The target was a Fido domain-containing protein from Nitrosopumilus.

Target sequence: MVDTQYLIDINKLLVERWNKLHPKETPQPLGIRRPEIDEIIPMVEEYDKSHMKLEDLIRKASYLMAIVSWVQPFLDGNKRTGIISSTKFLYDNGFDLNIEKKDEPEIRNLLYEIQDQRTSLDHSVVTKIIFYITKRIQIHESK

Starting minibinder sequence: MKKKKYTLKDIAIAFARLLIGPEGKALKKDPKAYKSIKKEFEEMIEELMKEAGLKFSIEELAK

Structure prediction before any mutation:
Amino acid sequence: MVDTQYLIDINKLLVERWNKLHPKETPQPLGIRRPEIDEIIPMVEEYDKSHMKLEDLIRKASYLMAIVSWVQPFLDGNKRTGIISSTKFLYDNGFDLNIEKKDEPEIRNLLYEIQDQRTSLDHSVVTKIIFYITKRIQIHESK
Amino acid sequence: MKKKKYTLKDIAIAFARLLIGPEGKALKKDPKAYKSIKKEFEEMIEELMKEAGLKFSIEELAK
């Protein structure tokens, strides 16, 4: 499940892996901003419903991705953490999110746009993330 | 365990509901983006019609 500890654990793994693979570059810093990290899950839970249809799950996954990127609870890797955690959320709900390498710049640019609006979460950009995810989701059929 | 599902149809239903709902209404304020995303939906419907031999509208799928 995607909880606060999952976000912390996956961010650490992503940053440490990047630093290991790029030893000649300036290391990306590890770090957590509080209270920001503790705000993520409550904000995402505003999109919970008693019966969630696929479009509701897509909305929640999109806001998870956007909120992590927007709040920036980590010193580095916020966009990657948002992408991986939203993918995990969908996986836990029976869906695969397939982001091909050629499509990675589009989602990264949308998340840059989210980050550029520091005073508010830009719901018009989240709408574009929602449709980005909708085109790339598959029903997970493995056990 | 193996389940037979109309994976494309389920996604098309969600896409249609998003297009007629608040997200689609907000997207109409950007007509170029709306037109592009609606075209992508229509391409998905065309693929679904090839598989099932039927034609669907946004309103019918969103029900």
């Amino acid at each position: 499940m995607v909880d606060t500890q999952y976000l912390i654990d996956i961010n650490k793994l992503l940053v440490e892996r990047w630093n290991k693979l790029h030893p000649k570059e300036t290391p990306q810093p590890l770090g957590i901003r509080r209270p920001e990290i503790d705000e993520i899950i409550p904000m995402v839970e505003e999109y919970d419903k008693s019966h969630m249809k696929l479009e509701d799950l897509i909305r929640k996954a999109s806001y998870l991705m956007a909120i992590v990127s927007w709040v920036q609870p980590f010193l580095d890797g916020n966009k990657r953490t948002g992408i991986i955690s939203s993918t995990k959320f969908l996986y836990d709900n029976g869906f695969d999110l397939n982001i091909e390498k050629k499509d990675e710049p589009e989602i990264r640019n949308l998340l840059y746009e989210i980050q550029d609006q520091r005073t508010s979460l830009d719901h018009s950009v989240v709408t574009k993330i929602i449709f980005y995810i909708t085109k790339r989701i598959q029903i997970h059929e493995s056990k | 365990m193996k389940k037979k599902k109309y994976t494309l149809k389920d996604i098309a239903i969600a896409f249609a509901r998003l297009l007629i709902g608040p997200e689609g209404k907000a997207l109409k304020k950007d007509p170029k983006a709306y037109k592009s995303i609606k075209k992508e939906f229509e391409e998905m419907i065309e693929e679904l019609m090839k598989e099932a031999g039927l034609k669907f509208s946004i309103e019918e799928l969103a029900k």

No binding measurements enter this account, in which every structure and outcome is a computed prediction.

## Serine at position 18

The first variant carried serine in place of the binder's Leu18, a first-helix residue that lay against target Glu55, Arg59, Ile130, Phe131 and Thr134. It was predicted to be a far worse binder than the starting design, which remained the running best. No reliable bound arrangement emerged, suggesting that a small polar side chain could not replace leucine on this largely hydrophobic patch.

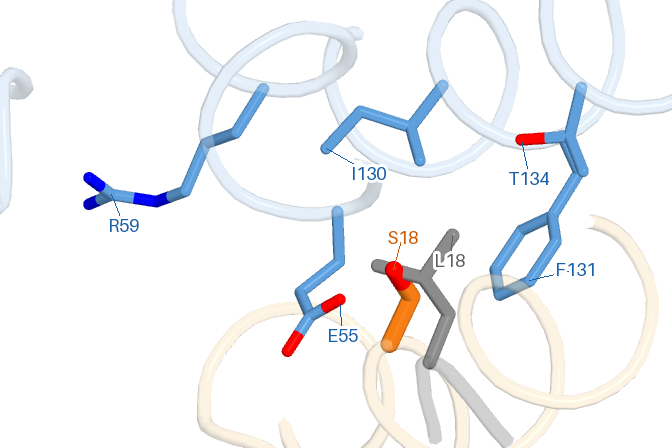
Serine (orange) in place of binder Leu18 (gray), with target Glu55, Arg59, Ile130, Phe131 and Thr134 in blue. Throughout, dashed lines are the polar contacts of just the one model drawn; the discussion ignores those that don't recur across predictions.

## Asparagine at position 15

Asparagine was put in place of Phe15, which touched target Phe131, Thr134 and Lys135 from the first helix. Carrying this substitution, the binder was predicted to bind better, and it became the running best. Asn15 only grazed target Thr134, and binder Ile11 and Leu19 lost contact with target Ile137 and Phe131, respectively. However, binder Tyr6 now met target Leu54 and Leu57 and hydrogen-bonded to the backbone of Met52, so removing the ring may have let the binder settle differently.

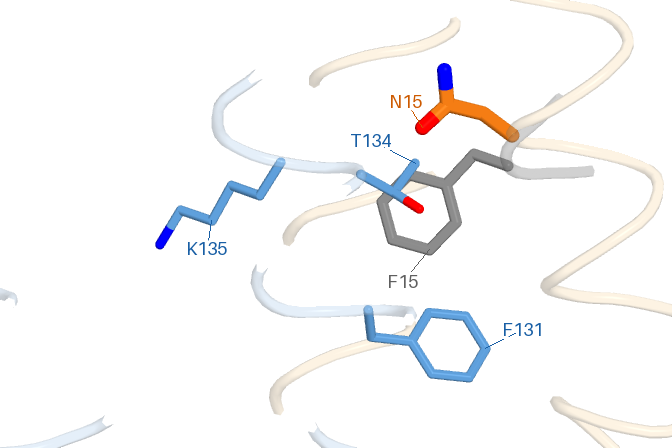
Asparagine in place of Phe15, with target Phe131, Thr134 and Lys135.

## Arginine at position 18

Arginine was tried in place of Leu18, then in contact with target Glu55, Ile130, Phe131 and Thr134. The variant showed far poorer predicted binding and was discarded. Arg18 hydrogen-bonded to the backbone of target Glu55 but lost Thr134 and lay near the positive Arg59, while binder Tyr6 lost its hydrogen bond. Repulsion and the cost of placing charge on a hydrophobic patch probably outweighed the new bond.

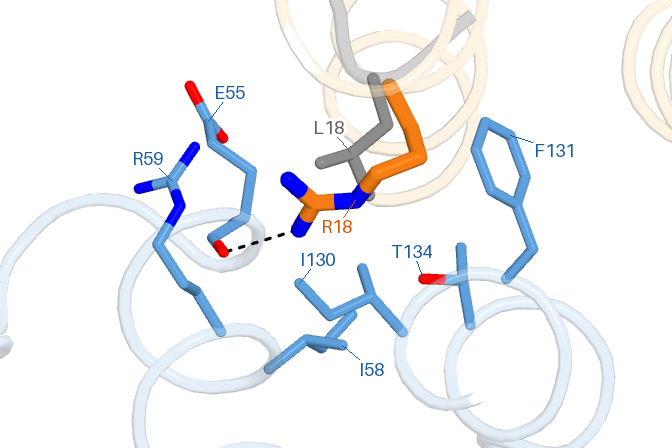
Arginine in place of Leu18, with target Glu55, Arg59, Ile130 and Phe131.

## Histidine at position 44

In the third helix, histidine was introduced in place of Met44, which rested against target Lys135. Predicted affinity climbed, and the substitution joined Asn15 in the running best. His44 made only marginal contact with that lysine, but binder Phe41 now reached it. A more polar side chain may have better suited this charged neighbourhood.

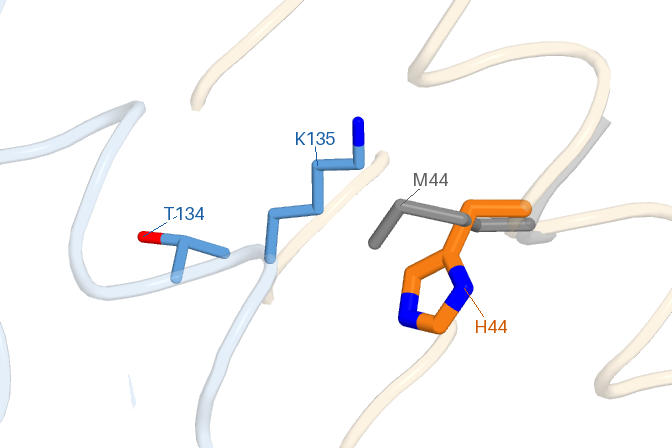
Histidine in place of Met44, with target Thr134 and Lys135.

## Leucine at position 6

The next variant had leucine in place of Tyr6, a loop residue touching target Leu54, Leu57 and Phe95. The binder's modelled hold loosened greatly, and tyrosine was retained. Leu6 kept target Phe95 and reached Ile139 but left both target leucines, and binder Ile11 lost its own contact with Phe95. These changes alone did not establish why the penalty was so large.

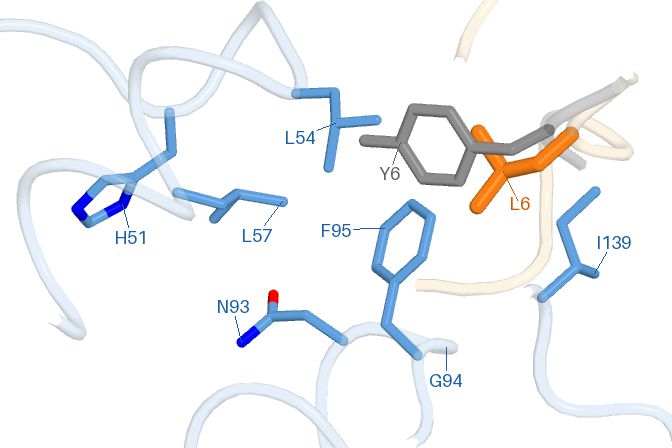
Leucine in place of Tyr6, with target Leu54, Leu57, Phe95 and Ile139.

## Lysine at position 23

Lysine was put in place of Glu23, a second-helix residue that formed a salt bridge with target Arg59 and touched Thr127, Ile130 and Phe131. Computationally, this binder bound very unfavorably compared with the running best and was dropped. It could not be placed on the target with confidence, plausibly because the substitution set a positive charge opposite the target's arginine.

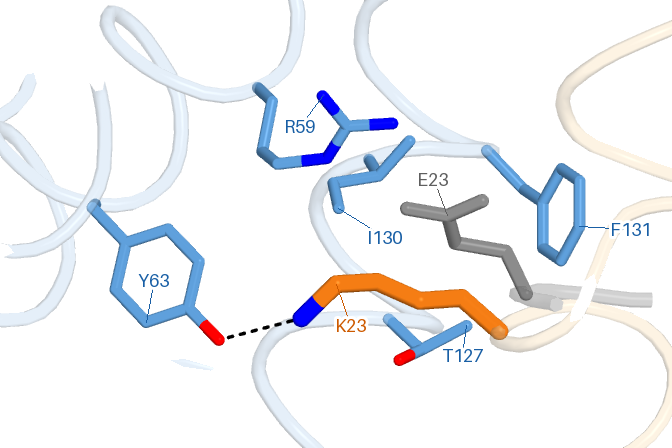
Lysine in place of Glu23, with target Arg59, Thr127, Ile130 and Phe131.

## Phenylalanine at position 15

Phenylalanine was returned in place of Asn15, which only brushed target Thr134. The prediction was for a worse binder, so asparagine stayed. The ring made fuller contact with that threonine, but binder Leu27 parted from target Lys128. As in the earlier comparison, bulk here seemed to cost contacts elsewhere.

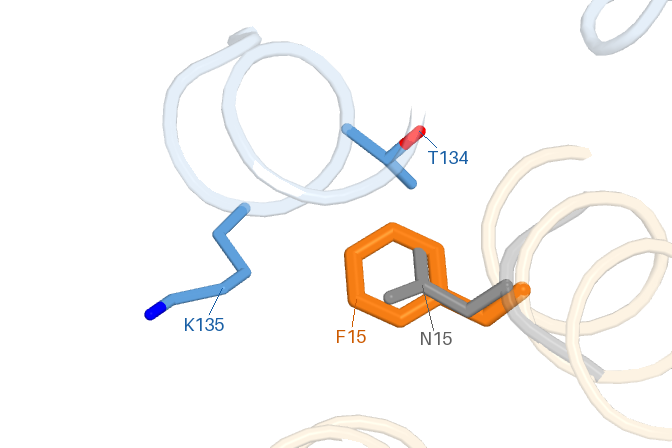
Phenylalanine in place of Asn15, with target Thr134 and Lys135.

## Methionine at position 41

Methionine was tried in place of Phe41, which met target Phe131, Thr134 and Lys135 from the third helix. With it, the binder was predicted to bind better than the running best, and Met41 was carried forward with Asn15 and His44. Methionine kept the same partners, while binder Asn15 gained a hydrogen bond to target Thr134, and binder Leu18 and Leu27 reached target Ile58 and Thr127, respectively. The flexible chain probably allowed its neighbours to seat more closely.

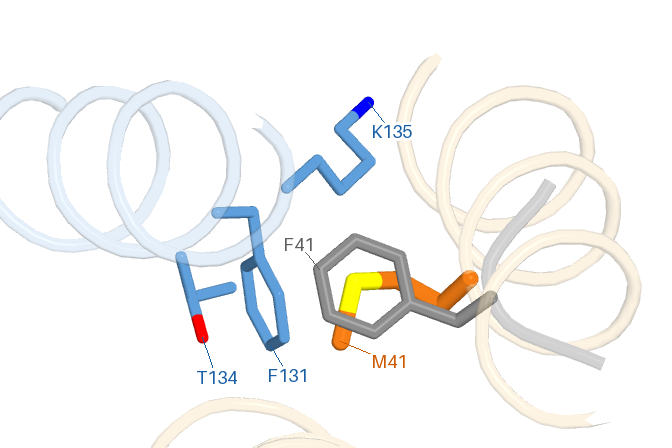
Methionine in place of Phe41, with target Phe131, Thr134 and Lys135.

## Tyrosine at position 41

Tyrosine then stood in place of Met41, which had lain against target Phe131, Thr134 and Lys135. This variant showed much poorer computed binding and was set aside. Tyr41 kept those contacts and hydrogen-bonded to target Thr134 and the backbone of Phe131, but binder Asn15 lost its bond and binder Leu27 left target Thr127. The rigid ring apparently disturbed the fit by more than its hydrogen bonds could repay.

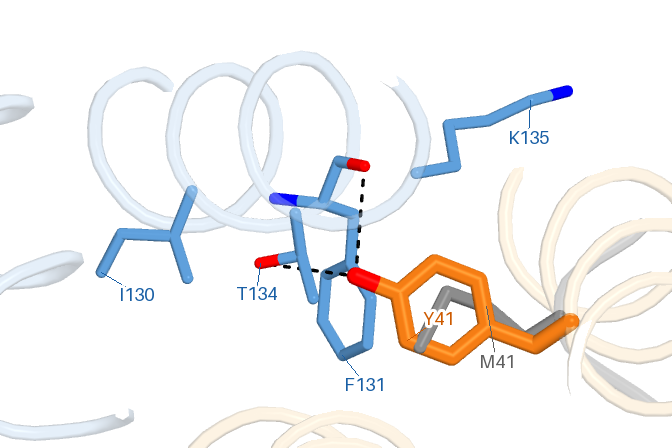
Tyrosine in place of Met41, with target Phe131, Thr134 and Lys135.

## Leucine at position 26

Leucine was introduced in place of Ala26, a second-helix residue with no consistent target contact. The predicted hold on the target was essentially unchanged, and alanine remained. Leu26 reached target His123 and Ser124 while binder Leu27 lost target Thr127, so gain and loss may have cancelled.

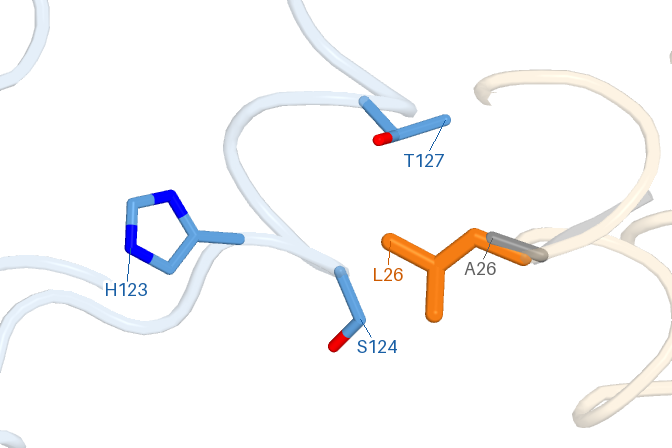
Leucine in place of Ala26, with target His123, Ser124 and Thr127.

## Glutamate at position 14

Glutamate was put in place of Ala14, which sat in the first helix against target Leu54 and Glu55. Modelled affinity fell sharply, and the substitution was rejected. Glu14 still touched the leucine but brought its negative charge close to target Glu55, whose salt bridge with binder Arg17 disappeared. Repulsion in a confined space was the likely cause.

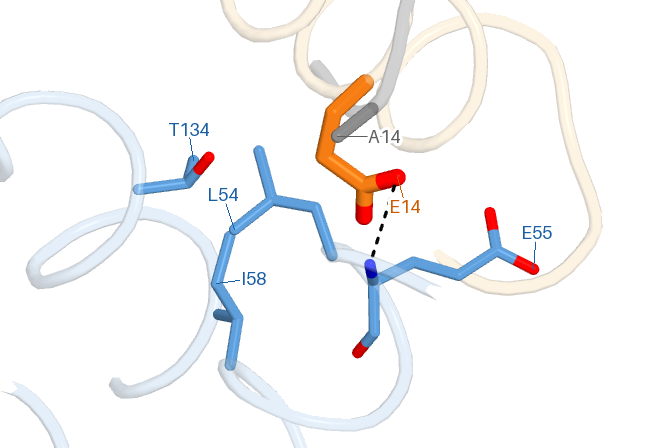
Glutamate in place of Ala14, with target Leu54, Glu55, Ile58 and Thr134.

## Alanine at position 2

Alanine was tried in place of Lys2, a loop residue without a stable partner on the target. Computationally, the variant bound comparably to the running best and was not adopted. Ala2 likewise made no lasting contact, as suited a position outside the interface, although binder Leu27 lost target Thr127.

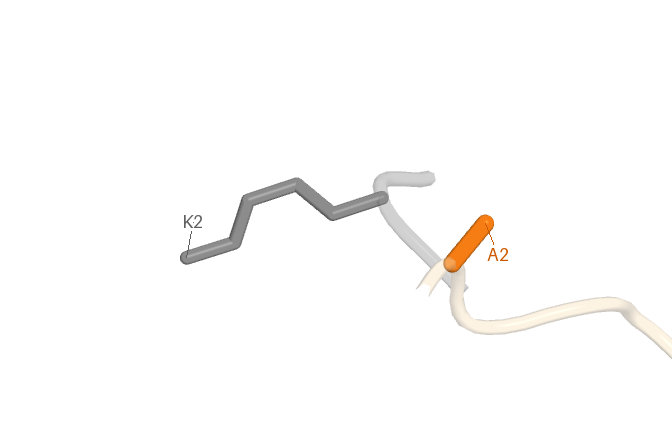
Alanine in place of Lys2, with the earlier binder overlaid on the new pose and no target residue near enough to draw.

## Alanine at position 23

Alanine was introduced in place of Glu23, which touched target Thr127 and Phe131 and formed a salt bridge with Arg59. This was predicted to be a neutral change, and glutamate was kept. Ala23 retained only target Phe131. The salt bridge therefore appeared dispensable, and the earlier lysine penalty more likely reflected the added positive side chain than the lost pairing.

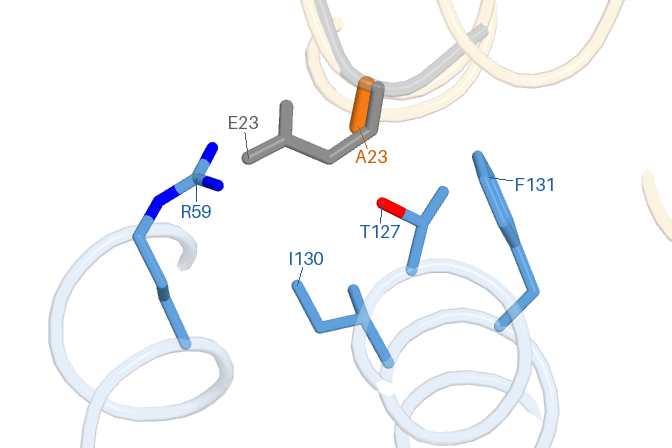
Alanine in place of Glu23, with target Arg59, Thr127, Ile130 and Phe131.

## Isoleucine at position 6

Isoleucine was put in place of Tyr6, which by then touched target Leu54 and Phe95. Carrying it, the binder was expected to bind like the running best, which stayed as it was. Ile6 met target Phe95 and Ile139, while binder Ile11 and Leu27 lost target Phe95 and Thr127, respectively. Leucine had found the same partners in an earlier background and fared far worse, a difference the contacts did not explain.

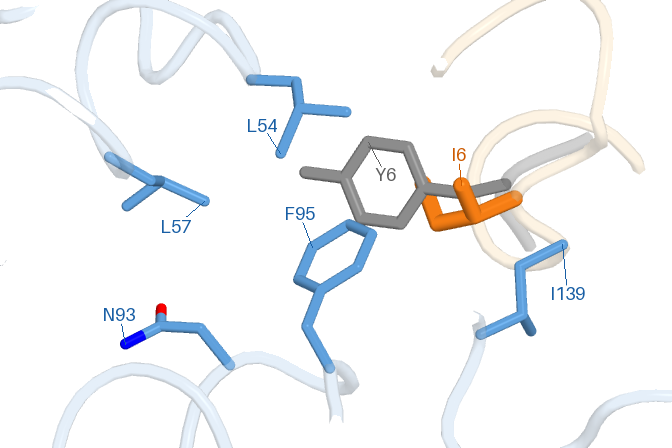
Isoleucine in place of Tyr6, with target Leu54, Phe95 and Ile139.

## Leucine at position 44

Leucine was tried in place of His44, which now rested on target Lys135. The variant showed poorer predicted binding, so histidine remained. Leu44 touched the same lysine, and the contacts offered no explanation. Since histidine had also outperformed methionine, a preference for polarity beside this charge was plausible.

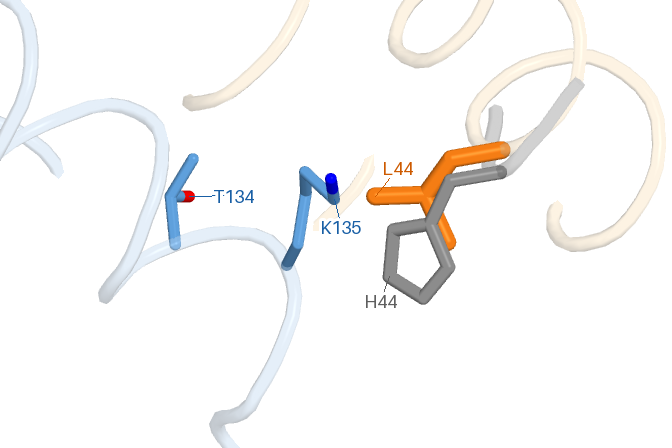
Leucine in place of His44, with target Thr134 and Lys135.

## Phenylalanine at position 6

Phenylalanine in place of Tyr6 removed the hydroxyl from a ring that touched target Leu54 and Phe95. Predicted affinity was preserved, and the running best did not change. Phe6 kept both partners and added target Leu57, while binder Leu27 lost target Thr127. The hydroxyl thus seemed to contribute little in this background.

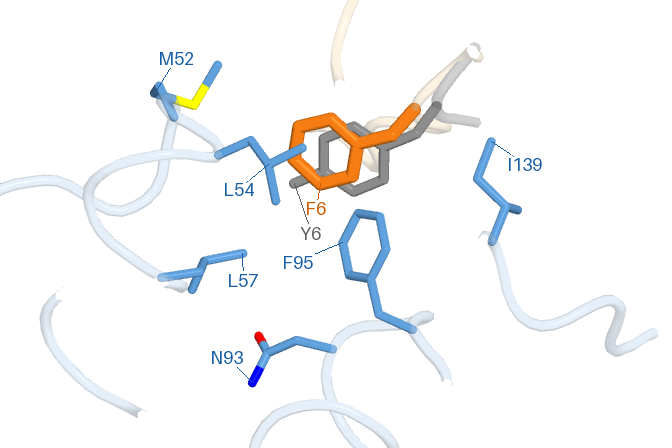
Phenylalanine in place of Tyr6, with target Leu54, Leu57 and Phe95.

## Tyrosine at position 11

Tyrosine was introduced in place of Ile11, a first-helix residue contacting target Leu54, Phe95, Ile137 and Ile139. The binder's computed hold was about the same, and isoleucine was retained. Tyr11 lay against target Leu54, Thr134 and Ile137 and hydrogen-bonded to the backbones of Thr134 and Ile137. These bonds may have offset the lost packing with target Phe95 and Ile139.

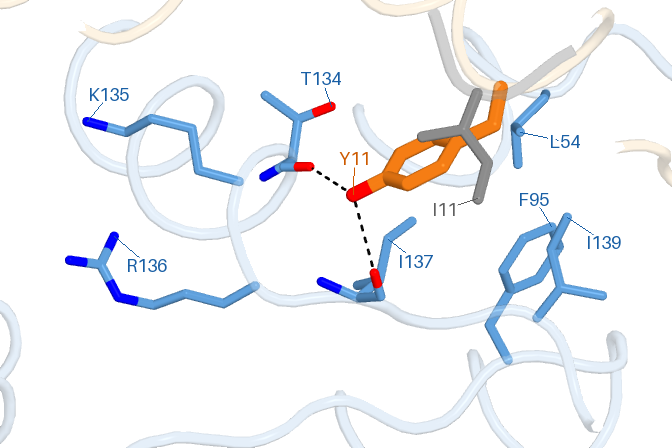
Tyrosine in place of Ile11, with target Leu54, Phe95, Thr134, Ile137 and Ile139.

## The resulting design and the target's preferences

The best design overall carried asparagine in place of Phe15, methionine in place of Phe41 and histidine in place of Met44. It was predicted to bind far better than the starting design, with a confidently modelled interface.

Final sequence: MKKKKYTLKDIAIANARLLIGPEGKALKKDPKAYKSIKKEMEEHIEELMKEAGLKFSIEELAK

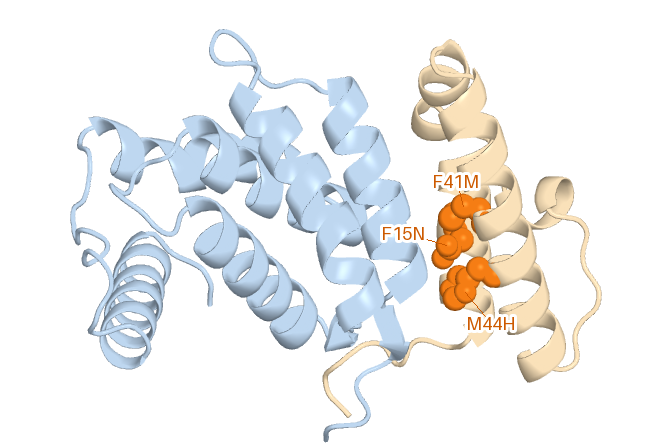
The final complex, with the target pale blue, the binder pale orange and the side chains that differ from the start as orange spheres.

The predictions favored a hydrophobic centre, with binder Leu18 against target Ile58, Ile130, Phe131 and Thr134. Around it they preferred flexible methionine at binder position 41 and small, polar asparagine at 15 over the aromatic rings tried there, and histidine over hydrophobic residues at 44, beside target Lys135. Binder positions 6 and 11 covered the patch around target Leu54 and Phe95. Tyrosine, phenylalanine or isoleucine served at 6, although leucine fared badly, and isoleucine or tyrosine served at 11. Binder Arg17, Asp30 and Glu40 formed salt bridges with target Glu55, Lys128 and Lys135, respectively, and binder Leu27 and Ile37 touched target Phe131, but none of these was varied.

The predictions argued against serine at binder position 18 and against introducing like charges: positive side chains at 18 or 23 near target Arg59, or glutamate in place of the small Ala14 near target Glu55. New hydrogen bonds alone did not ensure a predicted gain, and the substitutions that were favored were accompanied by new contacts elsewhere in the binder.